# Mutations in a minibinder against a Halopelagius DUF7344 protein

The target is a DUF7344 domain-containing protein from Halopelagius, possibly just one domain of it.

Target sequence: MAVTENRTLPSEDLDEQLALLANDQRRAIVEILAEENRSHHVHLLAGWTAAEERGVPLDALPEQAVERMEVKLHHHHLPKLDEAGIVEYDAEENRAAPGPEMATARRLIESVRSARMN

Starting binder: NRRRRYERALRFYARMSESMLDILLEIVSSDDPEYDDDLVDSVLISLDLYFSKKPEAINRFRSKLEAAAARASEHPRRVLEEILEQAQ

Folding the sequences together gives this model.
């Protein structure tokens, strides 16, 4: 059987995905959204991301920590993930969902995690 | 395009609260290395667009805008000062 490299995008796209996923906060966003294939309110996603970053329960976060993460999601993380197809960001409805490239992004994250365990 | 993406982000801020404005101004004026240039520029563009559409809000938030401009480095300061001039 011939193995096609259909998932091997131009090196520019692969480089872009790796650069995007080098950021700890963006990796957390991807992993949270990958848990369920549905849309989530950005405010809740921001809270879960900030909680994961700090290693605390959501209800232990200061309100400003959630608001700061929400600003970063709206201005930086979600537009970048949306442009790469990893997330579908709906700014008007204040929601984000897994995009068509989520499966590829998740596999990249898992490969890096597996390599680090050795 | 970039302007349309920034205008969509502004719908999130349709009602600018003092708490949210404080966060936006901290991002553009603090020199915190966690806030990279891309984020700072995105927030500056959004502030400029917000106040150009709602110039009456400039006076409501004038003291905050002035304090942020006073502590900001050259580029964010110039943008904030241009916003403040719109109310004259």
């Amino acid at each position: 059987m011939a193995v096609t490299e259909n998932r091997t995008l131009p090196s520019e796209d692969l480089d872009e995905q790796l650069a995007l996923l080098a950021n700890d906060q963006r990796r957390a966003i991807v992993e949270i959204l990958a848990e369920e294939n549905r849309s989530h309110h950005v405010h809740l996603l921001a809270g879960w991301t900030a909680a994961e970053e700090r290693g605390v329960p959501l209800d232990a976060l200061p309100e400003q920590a959630v608001e700061r993460m929400e600003v970063k999601l709206h201005h930086h993380h979600l537009p970048k993930l949306d442009e790469a197809g990893i997330v579908e960001y709906d700014a008007e409805e204040n929601r984000a969902a897994p995009g068509p490239e989520m499966a590829t992004a998740r596999r990249l994250i898992e490969s890096v995690r597996s390599a680090r365990m050795n | 395009n970039r302007r349309r993406r920034y205008e969509r982000a502004l719908r999130f801020y349709a009602r600018m609260s003092e708490s949210m404005l404080d966060i936006l101004l901290e991002i553009v004026s603090s020199d915190d290395p966690e806030y990279d240039d891309d984020l700072v520029d995105s927030v500056l563009i959004s502030l400029d667009l917000y106040f150009s559409k709602k110039p009456e809000a400039i006076n409501r938030f004038r003291s905050k805008l002035e304090a942020a401009a006073a502590r900001a480095s050259e580029h964010p300061r110039r943008v904030l000062e241009e916003i403040l001039e719109q109310a004259q």

All structures and binding effects described here are inferred by computation, not observed in experiments.

## Trial 1: R8S and E26D

R8S in helix 1 and E26D in helix 2 leave predicted binding about the same. The starting binder has no reliable placement on the target. In the variant, Ser8 rests against target Ala91 and Asp26 forms a salt bridge with target Arg68, but these contacts bring no clear gain. The starting binder remains the template, the best design so far, on which each trial builds.

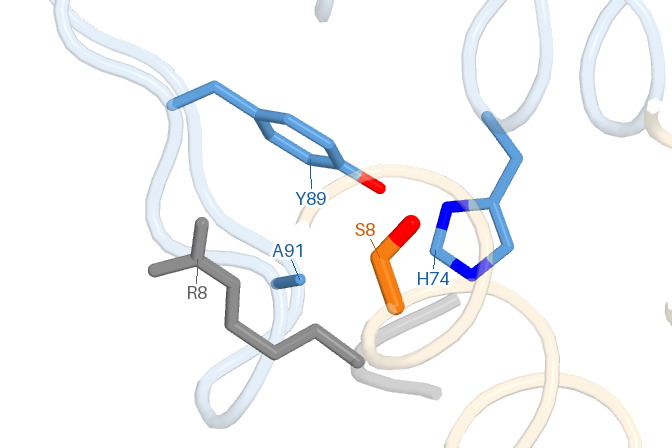
R8S near target His74, Tyr89 and Ala91, with the old side chain in gray, the new one in orange and target residues in blue. Here and below, any dashes link polar atoms that lie close in one sampled model; the discussion ignores those that don't recur across predictions.

## Trial 2: A9T and L39Y

A9T in helix 1 and L39Y in helix 3 are together expected to help. Thr9 only grazes target His74, while Tyr39 lies against target Lys72, His75 and His76. An aromatic ring with a polar tip plausibly suits these side chains, though neither mutation is tested alone. Both enter the template.

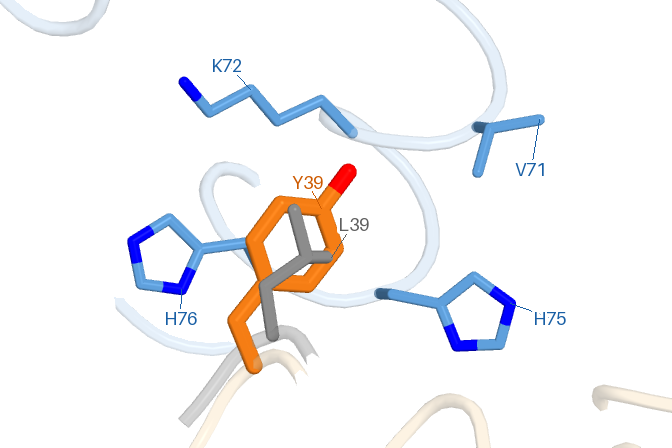
L39Y beside target Val71, Lys72, His75 and His76.

## Trial 3: F12W

The predicted effect of F12W, in helix 1, is neutral. Phe12 sits against target Glu70 and His74. Tryptophan keeps both contacts, hydrogen-bonds to that glutamate and reaches target Val71, while binder Arg11 gains a salt bridge to target Glu92. The added contacts do not explain the flat result, and the template keeps Phe12.

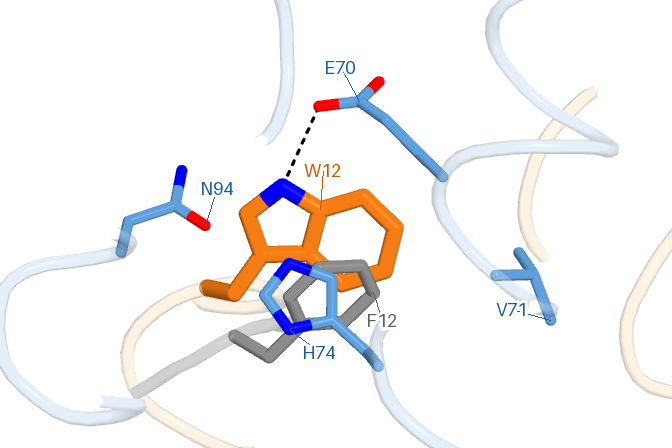
F12W with target Glu70, Val71, His74 and Asn94.

## Trial 4: F12R and V43I

With F12R and V43I, predicted binding is weaker. In the template, Phe12 meets target Glu70 and His74, and Val43 in helix 3 meets target His75. The variant cannot be placed with confidence, and this trial alone cannot say which mutation is responsible. The pair is dropped.

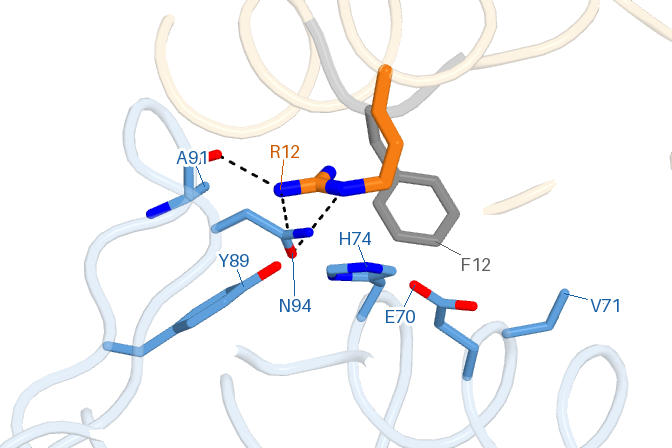
F12R among target Glu70, Val71, His74, Tyr89, Ala91 and Asn94.

## Trial 5: V43H

V43H is expected to hurt greatly. Val43 nestles against target His75, and with histidine in its place the model finds no convincing complex. A larger, more polar ring may not fit where the compact valine does. Val43 stays.

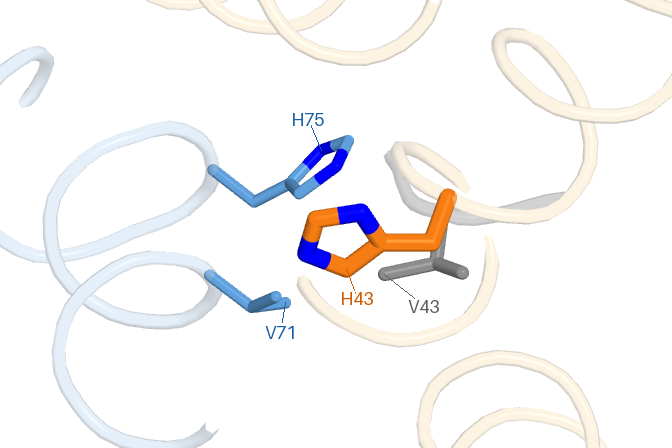
V43H laid onto the template's pose, near target Val71 and His75.

## Trial 6: R8D and F12Y

The helix 1 pair R8D and F12Y has a negative predicted effect. Arg8 lies against target His74 and Ala91, and Phe12 against target Glu70 and His74; the variant's contacts are uncertain. A short acidic side chain may be unwelcome near the target's glutamates, but the tyrosine hydroxyl could also matter. Neither is kept.

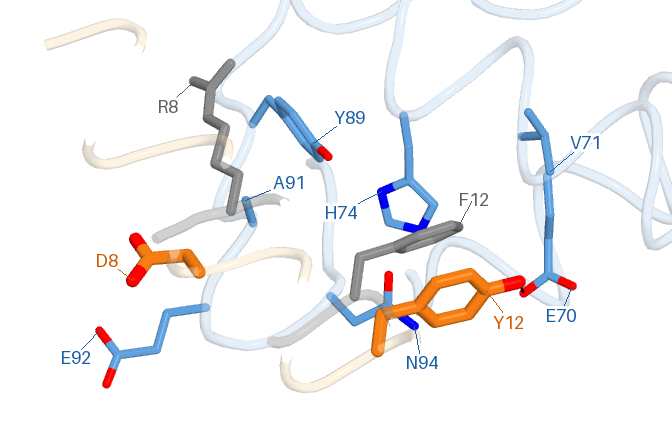
F12Y and R8D with target Glu70, Val71, His74, Tyr89, Ala91, Glu92 and Asn94.

## Trial 7: E34Y and S46N

E34Y and S46N make the design far less likely to bind, by the model. Glu34, in a loop, forms a salt bridge with target Lys72, and Ser46 in helix 3 brushes target His75. No dependable pose emerges for the variant, perhaps because of the lost charge pair or crowding by asparagine. The template stands.

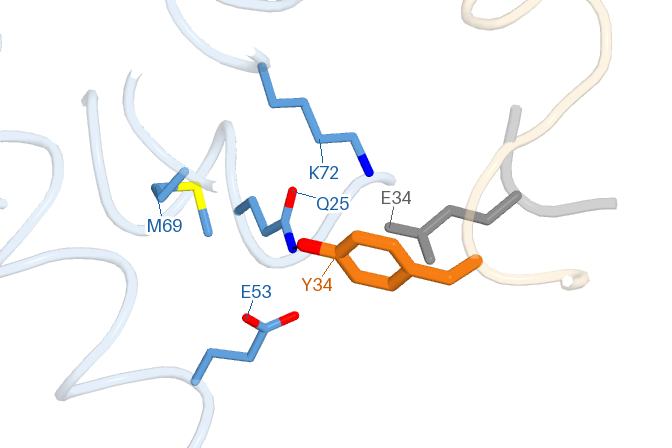
E34Y near target Gln25, Glu53, Met69 and Lys72.

## Trial 8: I23Y and S42Q

Predicted binding is much weaker with I23Y and S42Q. Ile23 in helix 2 fits among target Gln64, Glu67, Arg68 and Val71, and Ser42 in helix 3 hydrogen-bonds to target His75. Either bulkier replacement could disrupt a close fit, though the variant's placement is too uncertain to tell. Both are discarded.

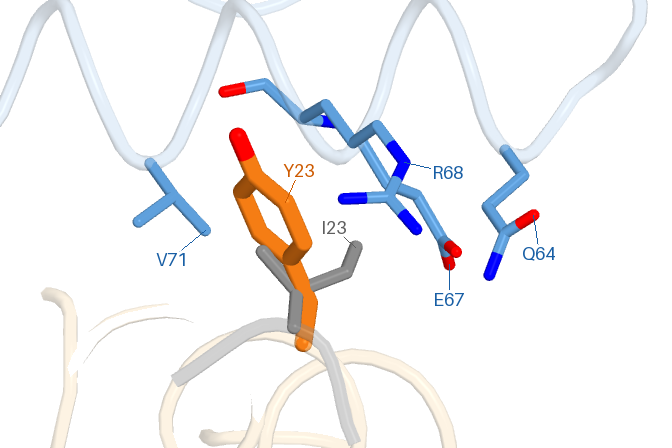
I23Y laid onto the template's pose, among target Gln64, Glu67, Arg68 and Val71.

## Trial 9: S42M

S42M has a strongly negative predicted effect. Methionine cannot reproduce the serine hydroxyl's hydrogen bond to target His75, and the binder loses its defined pose. Together with the glutamine in trial 8, this suggests little room for a long side chain here. Ser42 is retained.

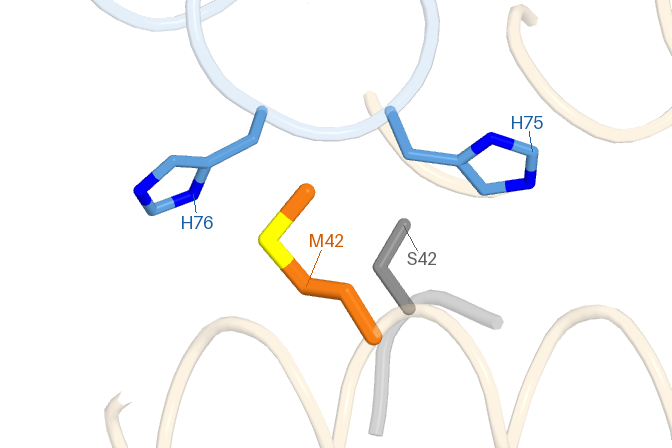
S42M beside target His75 and His76.

## Trial 10: E26N

E26N is expected to hurt. Glu26 forms a salt bridge with target Arg68, which neutral asparagine cannot make, and the variant has no settled position on the target. The negative charge probably helps anchor helix 2. The template keeps Glu26.

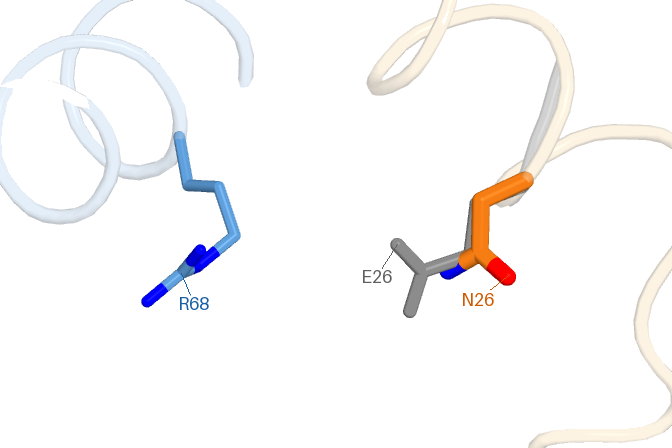
E26N with target Arg68.

## Trial 11: F12R

With F12R alone, predicted binding is much stronger. Arg12 gives up phenylalanine's contact with target Glu70 but stays against target His74 and adds a hydrogen bond to it. Binder Asp38 also gains a salt bridge with target Lys80. These polar links may explain the gain, and the result points to V43I as the liability in trial 4. Arg12 joins the template.

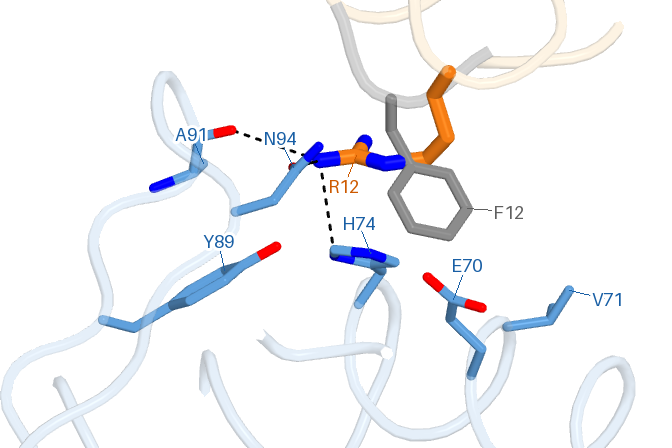
F12R near target Glu70, Val71, His74, Tyr89, Ala91 and Asn94.

## Trial 12: M20D and K53F

M20D and K53F together have a positive predicted effect. Loop residue Met20 skims target Val71, and Asp20 lightly touches both that valine and target His75. Position 53 in helix 3 makes no lasting target contact before or after.

The binder also shifts: Arg12 leaves target His74 to lie on target Pro79, Tyr89 and Ala91 and form a salt bridge with target Asp82. The mutated residues' own contacts do not explain the gain. Both mutations are carried forward.

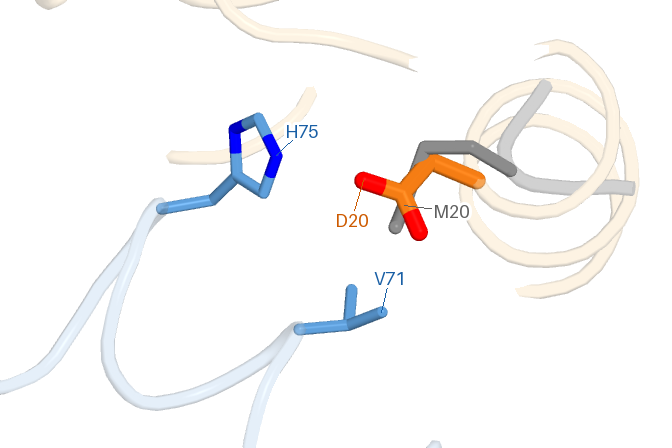
M20D near target Val71 and His75, with the old binder laid onto the new pose.

## Trial 13: R12W

R12W leaves the design about as likely to bind, by the model. Trp12 rests on target His74, His75 and Ala91 and lacks arginine's salt bridge to target Asp82. Binder Arg5 takes over that bridge, while binder Ile23 loses touch with target Glu67. Gains and losses may cancel, and Arg12 stays.

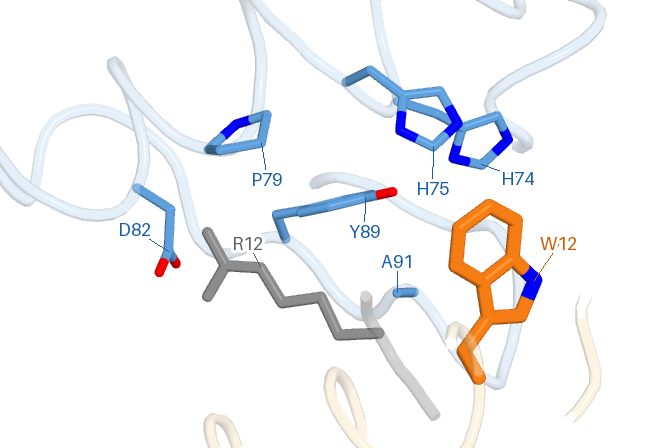
R12W among target His74, His75, Pro79, Asp82, Tyr89 and Ala91.

## Trial 14: D38N

D38N, in helix 3, is expected to hurt severely. Asp38 lies against target His76 and forms a salt bridge with target Lys80. Asparagine is nearly the same size, yet the variant yields no trustworthy pose, so the charge is probably what matters. The mutation is dropped.

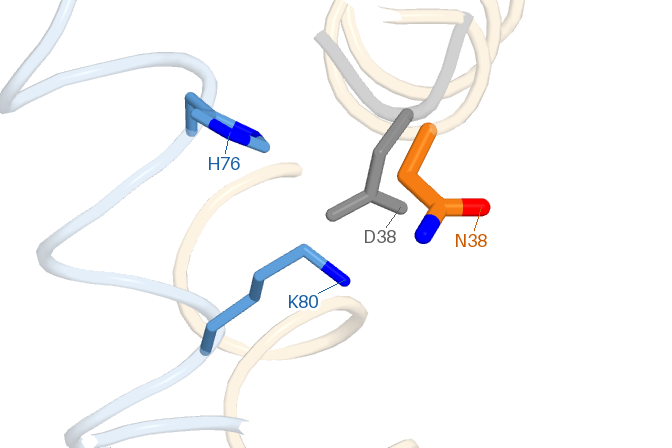
D38N laid onto the template's pose, beside target His76 and Lys80.

## Trial 15: M16Y

M16Y, in helix 1, strengthens predicted binding. Met16 has no consistent target contact. Tyr16 settles against target His74 and Ala91 and hydrogen-bonds to that alanine's backbone and to target Asn94. Nearby, binder Tyr13 and Arg15 gain contacts with target Pro79 and Ala91, respectively. Tyrosine seems to suit this patch by offering both a flat ring and a hydroxyl, and it enters the template.

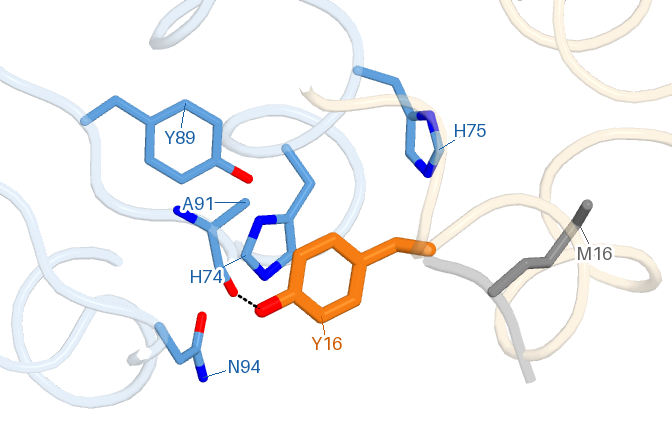
M16Y with target His74, His75, Tyr89, Ala91 and Asn94.

## Trial 16: Y13M and Y39I

The predicted effect of Y13M and Y39I is strongly negative. In helix 1, Met13 loses tyrosine's contact with target Pro79, and Arg15 comes away from target Ala91. Ile39 still meets target Lys72 and His76, as Tyr39 does. Binder Leu24 reaches target Val71, and binder Glu34 gains a salt bridge with target Lys72 but nears the like charge of target Glu53. Looser helix 1 packing or that repulsion may contribute, though neither mutation can be singled out. Both tyrosines stay.

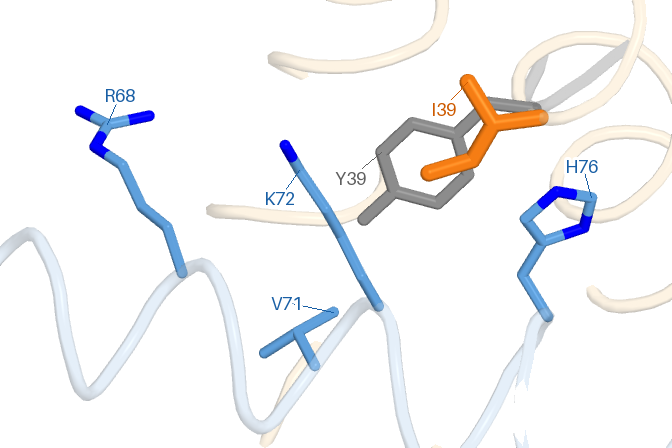
Y39I near target Arg68, Val71, Lys72 and His76.

## Trial 17: Y6Q and R12W

Y6Q and R12W, both in helix 1, make the design more likely to bind, by the model. Tyr6 has no regular partner on the target, whereas Gln6 just reaches target Glu83. Trp12 trades arginine's salt bridge for packing against target Asp82, Tyr89 and Ala91, and binder Arg5 gains a salt bridge with target Glu88. R12W alone is neutral in trial 13, so the difference may come from Gln6, from Tyr16 now lying on target His74, or from both. The two mutations are kept.

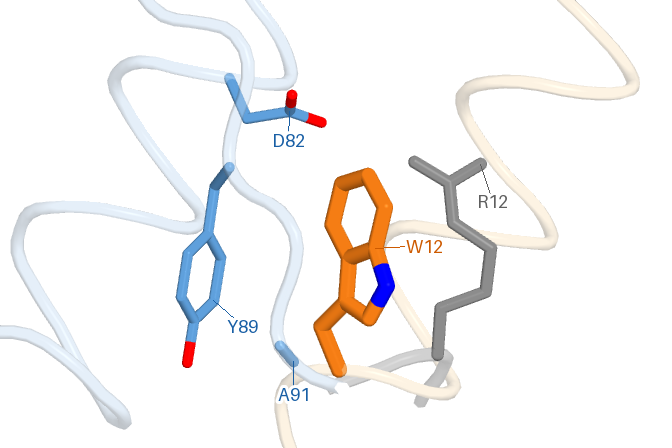
R12W beside target Asp82, Tyr89 and Ala91.

## The design with Y6Q, A9T, F12W, M16Y, M20D, L39Y and K53F

Trial 17 gives the best design overall, with a confidently modelled interface and much stronger predicted binding than the starting binder.

Final binder: NRRRRQERTLRWYARYSESDLDILLEIVSSDDPEYDDDYVDSVLISLDLYFSFKPEAINRFRSKLEAAAARASEHPRRVLEEILEQAQ

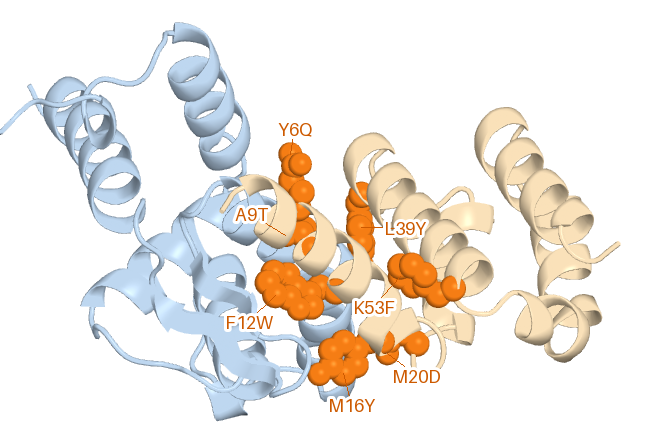
The whole final complex, with the target in pale blue, the binder in pale orange and side chains that differ from the start as orange spheres.

## What this target wants from a binder

The predictions favor aromatic side chains along binder helix 1. Tyr16 has the clearest support, packing on target His74 and hydrogen-bonding to target Ala91 and Asn94, while Tyr13 covers target His75 and Pro79. Position 12 can use arginine or tryptophan to meet target Asp82, Tyr89 and Ala91, apparently depending on its neighbors. On helix 3, Tyr39 lies across target Lys72 and His76, though it is never varied alone.

Around target His75 and His76, the model prefers compact binder residues: Asp20, Ser42 and Ser46 supply hydrogen bonds, and valine fares best of the residues tried at 43. Complementary charges complete the interface, with binder Glu26 facing target Arg68, Asp38 near target Lys80 (a salt bridge in earlier templates), and Arg5 pairing with target Asp82 and Glu88.

The predictions argue against neutralizing binder position 26 or 38 and against enlarging 42 or 43. With less certainty, because the mutations come in pairs, they also disfavor added bulk at 23 or 46, an acid at 8, and the loss of Glu34, Tyr13 or Tyr39.